Designing a Minibinder Against a YlxR Family Protein

The target is a YlxR family protein from Bacillota.

Target sequence: MKAKREVKRMCVGCGEMFDKRELIRVVKSPEGEVSLDLTGKKNGRGAYVCNNPECLKKARKRKSIERAFSMKIEDAVYDKMEEEITNAKG

Starting binder sequence: SWVEALAESGPEDPDVRSFARSLLRQWRRSGGDLAVALAAVRSRFERDPMVRVYIDMTAERAERERRAAQ

Predicted starting complex, target first:
Amino acid sequence: MKAKREVKRMCVGCGEMFDKRELIRVVKSPEGEVSLDLTGKKNGRGAYVCNNPECLKKARKRKSIERAFSMKIEDAVYDKMEEEITNAKG
Amino acid sequence: SWVEALAESGPEDPDVRSFARSLLRQWRRSGGDLAVALAAVRSRFERDPMVRVYIDMTAERAERERRAAQ
Repeated sequence: MKAKREVKRMCVGCGEMFDKRELIRVVKSPEGEVSLDLTGKKNGRGAYVCNNPECLKKARKRKSIERAFSMKIEDAVYDKMEEEITNAKG
Repeated sequence: SWVEALAESGPEDPDVRSFARSLLRQWRRSGGDLAVALAAVRSRFERDPMVRVYIDMTAERAERERRAAQ
């Protein structure tokens, strides 16, 4: 009855808990650059959003990620990340 | 429960994990009242910008739970 690696994270867009594998990590690198971490291997502090563009749009509107990272995130950075999530869903 | 899932899931960020564990403890002591639990721990954690995002979403969830219980 051993539960295997049920690591859940909160989506900072909608606030619900999901298996980490169902989420996409947004990372602030040690150099201060914000990007998606599609492999989970990027260095830095992470926040998670659902694997759909709606939750990133929610987080963008709420400024959840900017508050978490204590920084302004430019529209171009958000636009790139939303495009990447959309392309990942197909 | 949501708060149990949060407490179990915090290994990546130790400050979020600490918040979630403290929240869970207070949630159990309050008989499952998330608003009371959050009030009990909030001031200790709100200096961390990452944790403040979790605090804010906890507060929103507490409000939804209160409405659902009415």

All structures here are modeled, and every effect on binding is an estimate that no experiment has tested.

The first variant is p.Pro11Tyr, in a binder loop where proline only grazes target Arg9. Once this mutation is in the sequence, affinity is predicted to be higher, and the variant becomes the parent sequence. Tyrosine rests against Arg9 and hydrogen-bonds to the backbone of target Met10, which apparently outweighs a lost salt bridge between binder Glu12 and target Arg25.

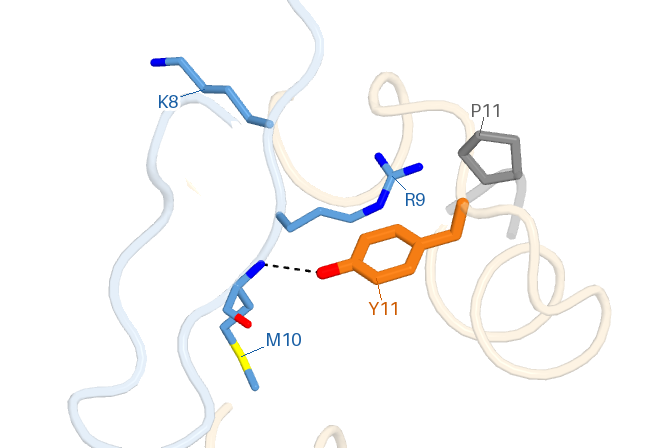
The p.Pro11Tyr site, with the old side chain gray, the new one orange, and target Lys8, Arg9 and Met10 blue. Each close-up shows one of several predicted models, with close polar atoms joined by dashes; only those that persist from model to model count as bonds in the text.

Next door, p.Gly10Glu replaces a loop glycine whose backbone hydrogen-bonds to target Arg9. I'd call it a predicted loser for binding. Glutamate hardly meets Arg9, and binder Ser9 and Met57 lose their packing against target Lys8 and Arg62, respectively. The loop may need a backbone shape that glycine adopts more easily.

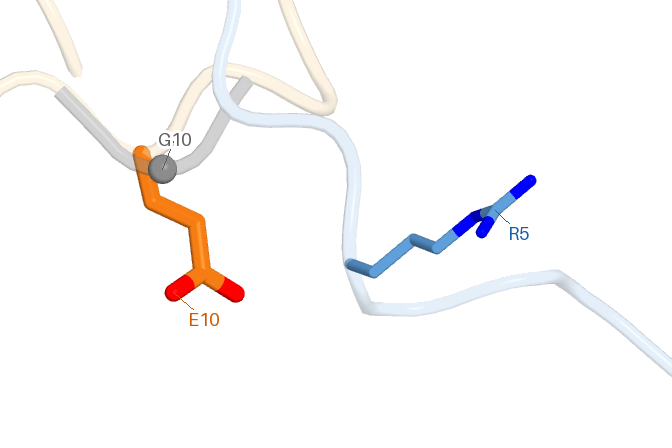
The p.Gly10Glu site with target Arg5.

In the binder's fourth helix, p.Met57Phe changes a residue lying against target Met10, Val12 and Arg62. Computationally, this variant binds more favorably than the parent sequence, and the mutation is carried forward. Phenylalanine keeps those partners and adds target Gly13, Cys14 and Gly15. Its flat ring probably suits a surface where glycines leave the backbone accessible.

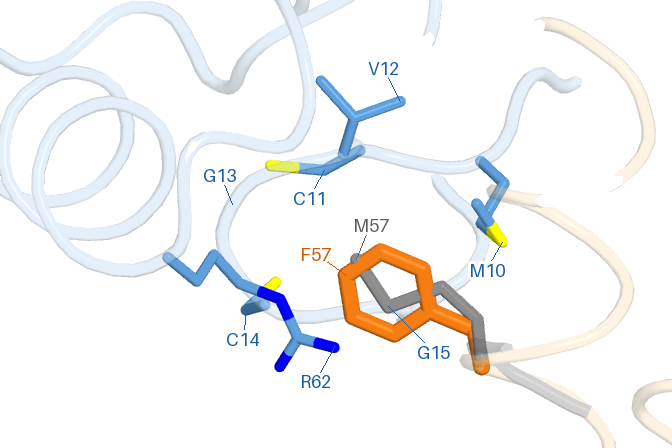
The p.Met57Phe site with target Met10 through Gly15 and Arg62.

The variant p.Phe57Leu + p.Glu60Asp alters that ring and a nearby glutamate that forms a salt bridge with target Arg62. What the pair does to predicted binding is weaken it greatly. Aspartate keeps the bridge, but leucine reaches only target Met10 and Val12, and several contacts shift elsewhere. Reduced packing is a likely cause, though neither mutation is tested alone.

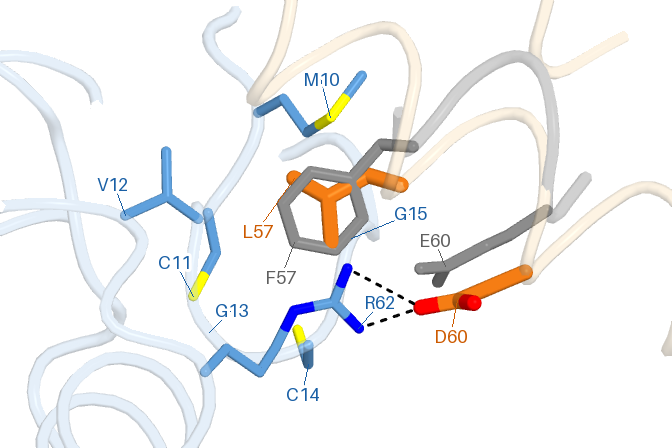
The p.Phe57Leu + p.Glu60Asp sites with target Met10 through Gly15 and Arg62.

Now p.Gly10Glu is tried with binder Phe57 in place, again replacing the glycine bonded to target Arg9. It is a loss for modeled binding. This time the backbone hydrogen bond survives, so the contacts do not explain the result. A conformational preference for glycine would fit both attempts.

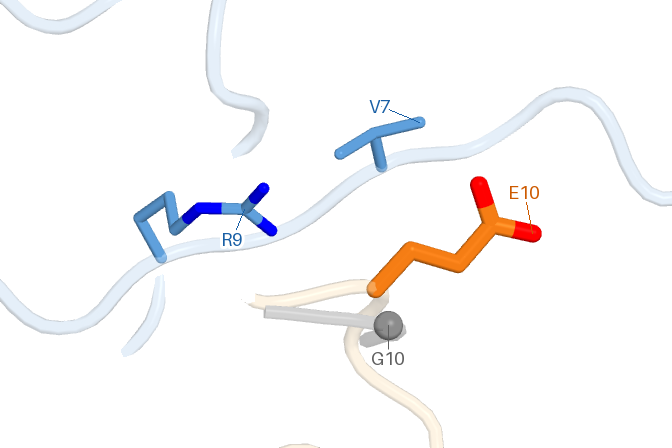
The p.Gly10Glu site with target Val7 and Arg9.

The mutation p.Tyr11Phe removes the hydroxyl from the binder tyrosine that lies on target Arg9 and bonds to the Met10 backbone. With it in the sequence, affinity is expected to be lower. The ring still meets Arg9, but the hydrogen bond is gone, suggesting that the hydroxyl supplies part of tyrosine's advantage.

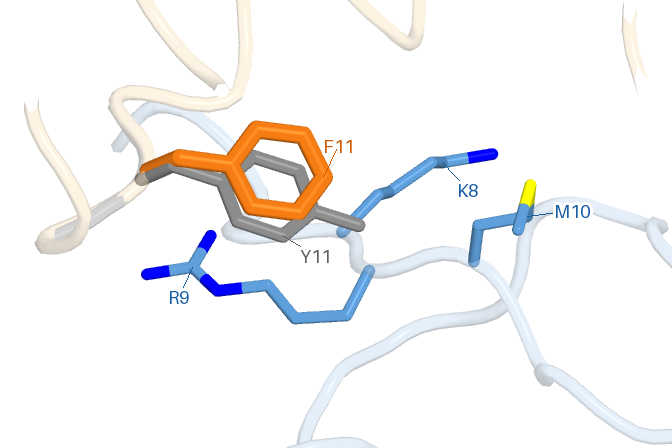
The p.Tyr11Phe site with target Lys8, Arg9 and Met10.

In p.Glu12Met + p.Glu60Lys, two binder acids change. Glu12 currently pairs with target Arg9 and hydrogen-bonds to target Tyr48, while Glu60 pairs with target Arg62. On the prediction, I'd call this combination a loser for binding. Methionine only brushes Arg9, and lysine puts a positive charge beside Arg62. Repulsion and lost polar contacts could each contribute.

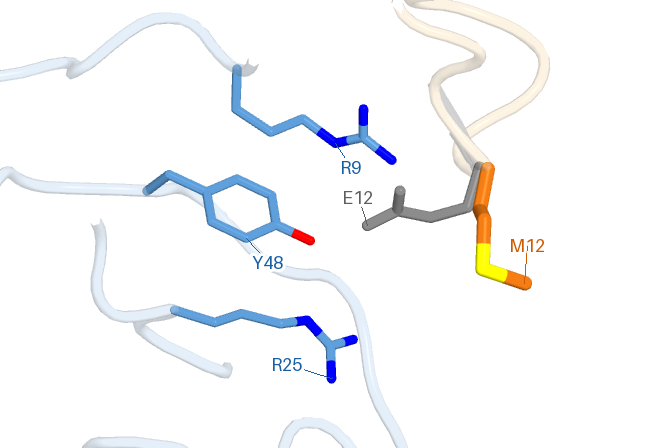
The p.Glu12Met site with target Arg9, Arg25 and Tyr48.

The mutation p.Asp56Trp replaces the fourth-helix aspartate that forms a salt bridge with target Arg67. Computationally, the binder carrying it compares unfavorably with the parent sequence. Tryptophan gives up the bridge and makes only glancing contact with target Arg62, so its bulk seems to offer little in exchange for the charge.

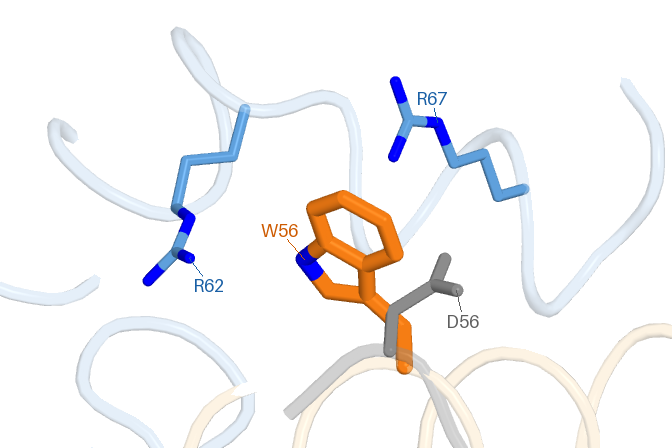
The p.Asp56Trp site with target Arg62 and Arg67.

The variant p.Glu8Tyr + p.Asp15Ala changes a first-helix glutamate with no consistent target contact and a second-helix aspartate paired with target Arg45. What it does to modeled binding is strengthen it, and both mutations join the parent sequence. Tyrosine merely skims target Arg5, and alanine scarcely reaches Arg45, so the contacts leave the gain unexplained and neither mutation can claim it. Binder Asp13 and Asp48 still pair with Arg45, which may make Asp15 dispensable.

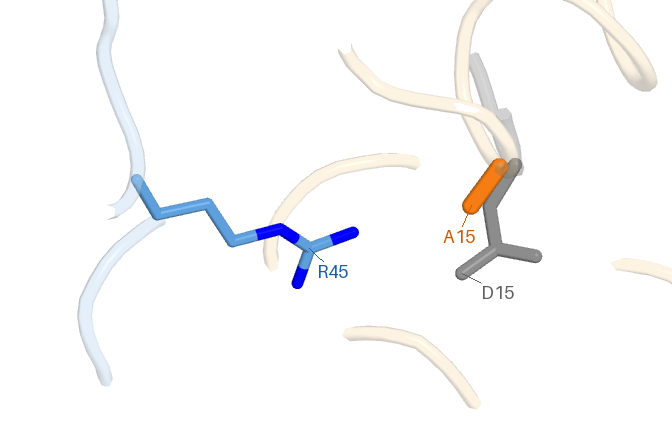
The p.Asp15Ala site with target Arg45.

With p.Phe57Gln + p.Glu60Gln, amides replace the ring covering the target's Met10 to Gly15 patch and the acid paired with target Arg62. The pair is a large loss for predicted binding. Binder Gln57 touches Met10 and Gly15 and hydrogen-bonds to the backbone of target Val12, while binder Gln60 forms no salt bridge. Binder Val53 also loses target Ser64 and Arg67. A new hydrogen bond apparently cannot repay the missing packing and charge.

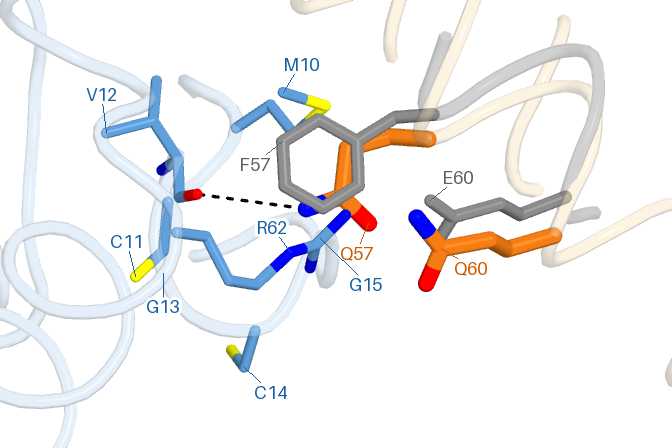
The p.Phe57Gln + p.Glu60Gln sites with target Met10 through Gly15 and Arg62.

The single mutation p.Phe57Lys replaces the same ring, which also leans on target Arg62. Once lysine is there, affinity is predicted to be far lower. It contacts target Met10 and Gly15 and bonds to the Gly13 backbone, but brings positive charge near Arg62, whose bridge to binder Glu60 disappears. Poorer coverage and repulsion probably act together.

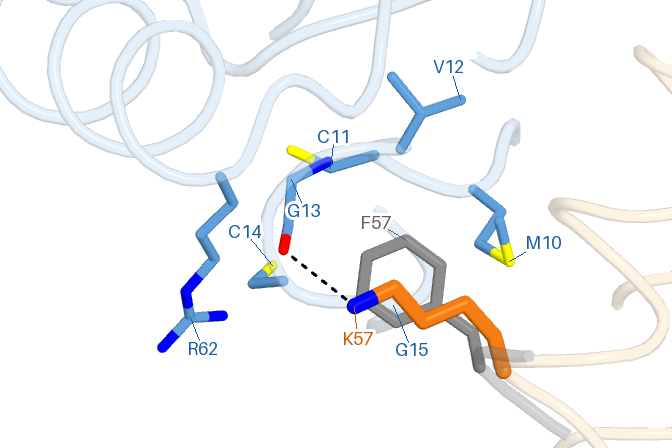
The p.Phe57Lys site with target Met10 through Gly15 and Arg62.

Consider p.Trp2Phe + p.Glu12Asp. In the binder's first helix, Trp2 lies against target Met10 and Met17 and bonds to the Gly15 backbone, while binder Glu12 engages target Arg9 and Tyr48. I'd call the pair about neutral for predicted binding, and the parent sequence stays. Phenylalanine retains both methionine contacts, but the polar bonds of both old residues vanish. Binder Arg61 gains a hydrogen bond to the Gly15 backbone, which may compensate.

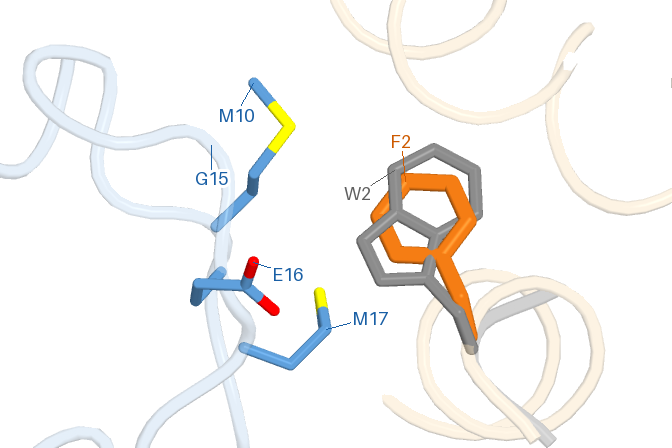
The p.Trp2Phe site with target Met10, Gly15, Glu16 and Met17.

The variant p.Asp13Glu + p.Asp48Glu lengthens both binder loop acids that pair with target Arg45. Computationally, it binds less favorably than the parent sequence. Binder Glu13 just grazes target Arg45 and Gly46, Glu48 finds no lasting partner, and binder Trp2 and Glu12 lose contacts too. Since charge is unchanged, side-chain length seems to matter at one or both sites.

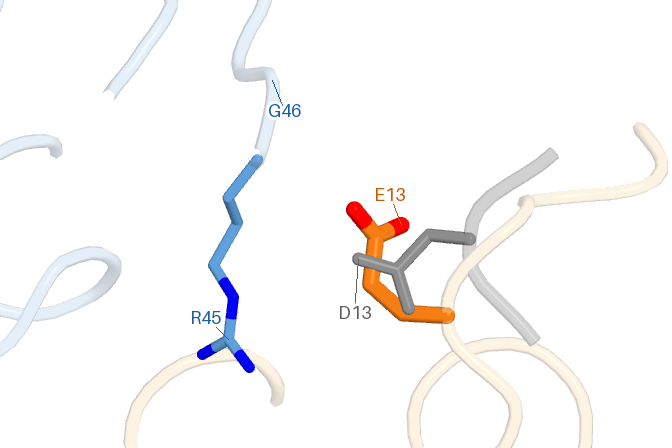
The p.Asp13Glu site with target Arg45 and Gly46.

In p.Phe57Leu + p.Arg61Gln, the ring over the target's Met10 to Gly15 patch changes along with a fourth-helix arginine paired with target Glu16. The expected effect on binding is to weaken it sharply. Leucine holds target Met10, Val12 and Gly15 but loses Gly13, Cys14 and Arg62, and glutamine makes no stable contact. Both leucine variants fare badly, which suggests that hydrophobicity alone is insufficient, although each carries a second mutation.

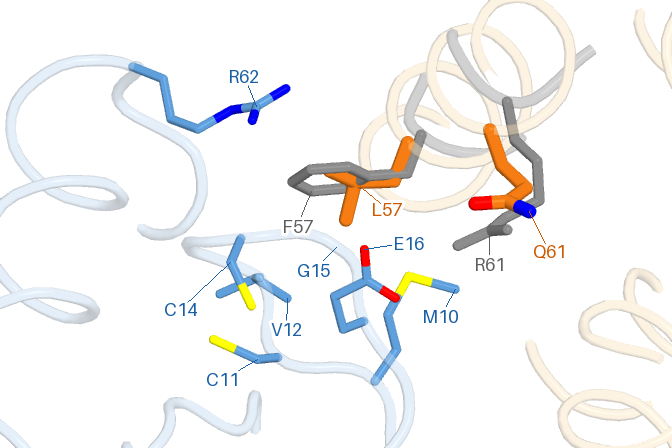
The p.Phe57Leu + p.Arg61Gln sites with target residues including Met10, Val12, Gly15, Glu16 and Arg62.

The variant p.Asp48His + p.Glu60Asp alters the binder acids paired with target Arg45 and Arg62, respectively. It is a loss for computed binding. The shorter acid still reaches Arg62, but histidine disengages from the target, and binder Trp2 and Glu12 shed contacts. The broken Arg45 bridge is a plausible cause, though a cost from p.Glu60Asp cannot be excluded.

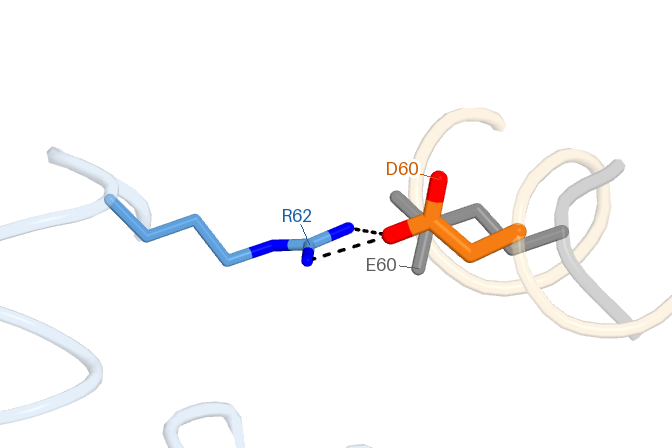
The p.Glu60Asp site with target Arg62.

With p.Tyr11Ile + p.Asp48Asn, the binder exchanges the tyrosine contacting target Arg9 and Met10 and an aspartate paired with target Arg45. Once both mutations are in, modeled affinity is much lower. Isoleucine still rests on Arg9 but makes no hydrogen bond to Met10, and neutral asparagine holds no target partner. Binder Trp2 and Ser9 also lose contacts. Removing polar anchors from separate loops may explain the size of the drop.

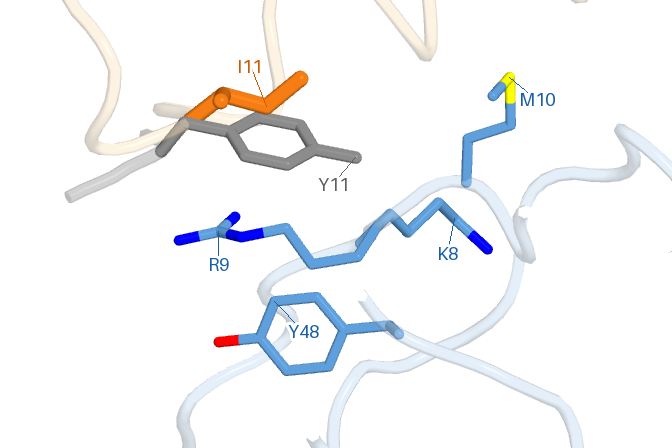
The p.Tyr11Ile site with target Lys8, Arg9, Met10 and Tyr48.

The best design overall carries p.Glu8Tyr + p.Pro11Tyr + p.Asp15Ala + p.Met57Phe. It is predicted to bind far better than the starting binder, and its interface is modeled with confidence.

Final binder sequence: SWVEALAYSGYEDPAVRSFARSLLRQWRRSGGDLAVALAAVRSRFERDPMVRVYIDFTAERAERERRAAQ

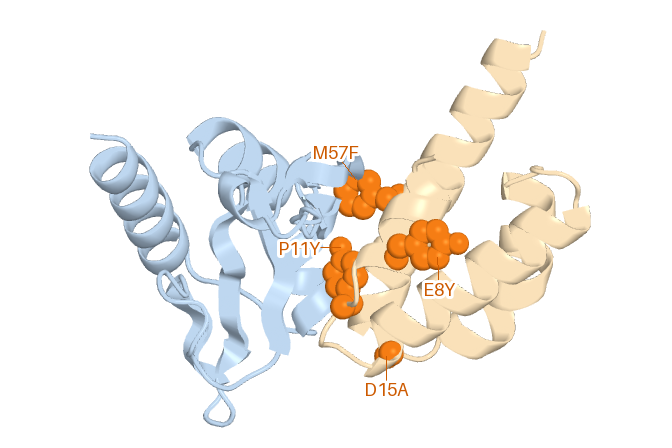
The final complex, with the target pale blue, the binder pale orange, and side chains that differ from the start as orange spheres.

Against this target, the predictions favor phenylalanine at binder position 57 to cover the target's Met10 to Gly15 patch, tyrosine at 11 to bond to the target's Met10 backbone, and glycine beside it at 10. Binder Trp2 covers target Met10 and Met17, a role phenylalanine may also fill. Binder Ala5, Leu6, Met50, Val53 and Tyr54 add packing, though no variant tests them. Around this core, the favored design meets each target charge with its opposite: binder Asp13 and Asp48 face Arg45, Asp56 faces Arg67, Glu60 faces Arg62, and Arg61 and Arg64 face Glu16. Binder Glu12 appears more negotiable, and Tyr8 and Ala15 are supported only as a pair. The predictions argue against giving up the ring at 57 or the hydroxyl at 11, placing positive charge near target Arg62, trading Asp56 for bulk, and, on the evidence of combined mutations, lengthening or neutralizing the loop aspartates facing target Arg45.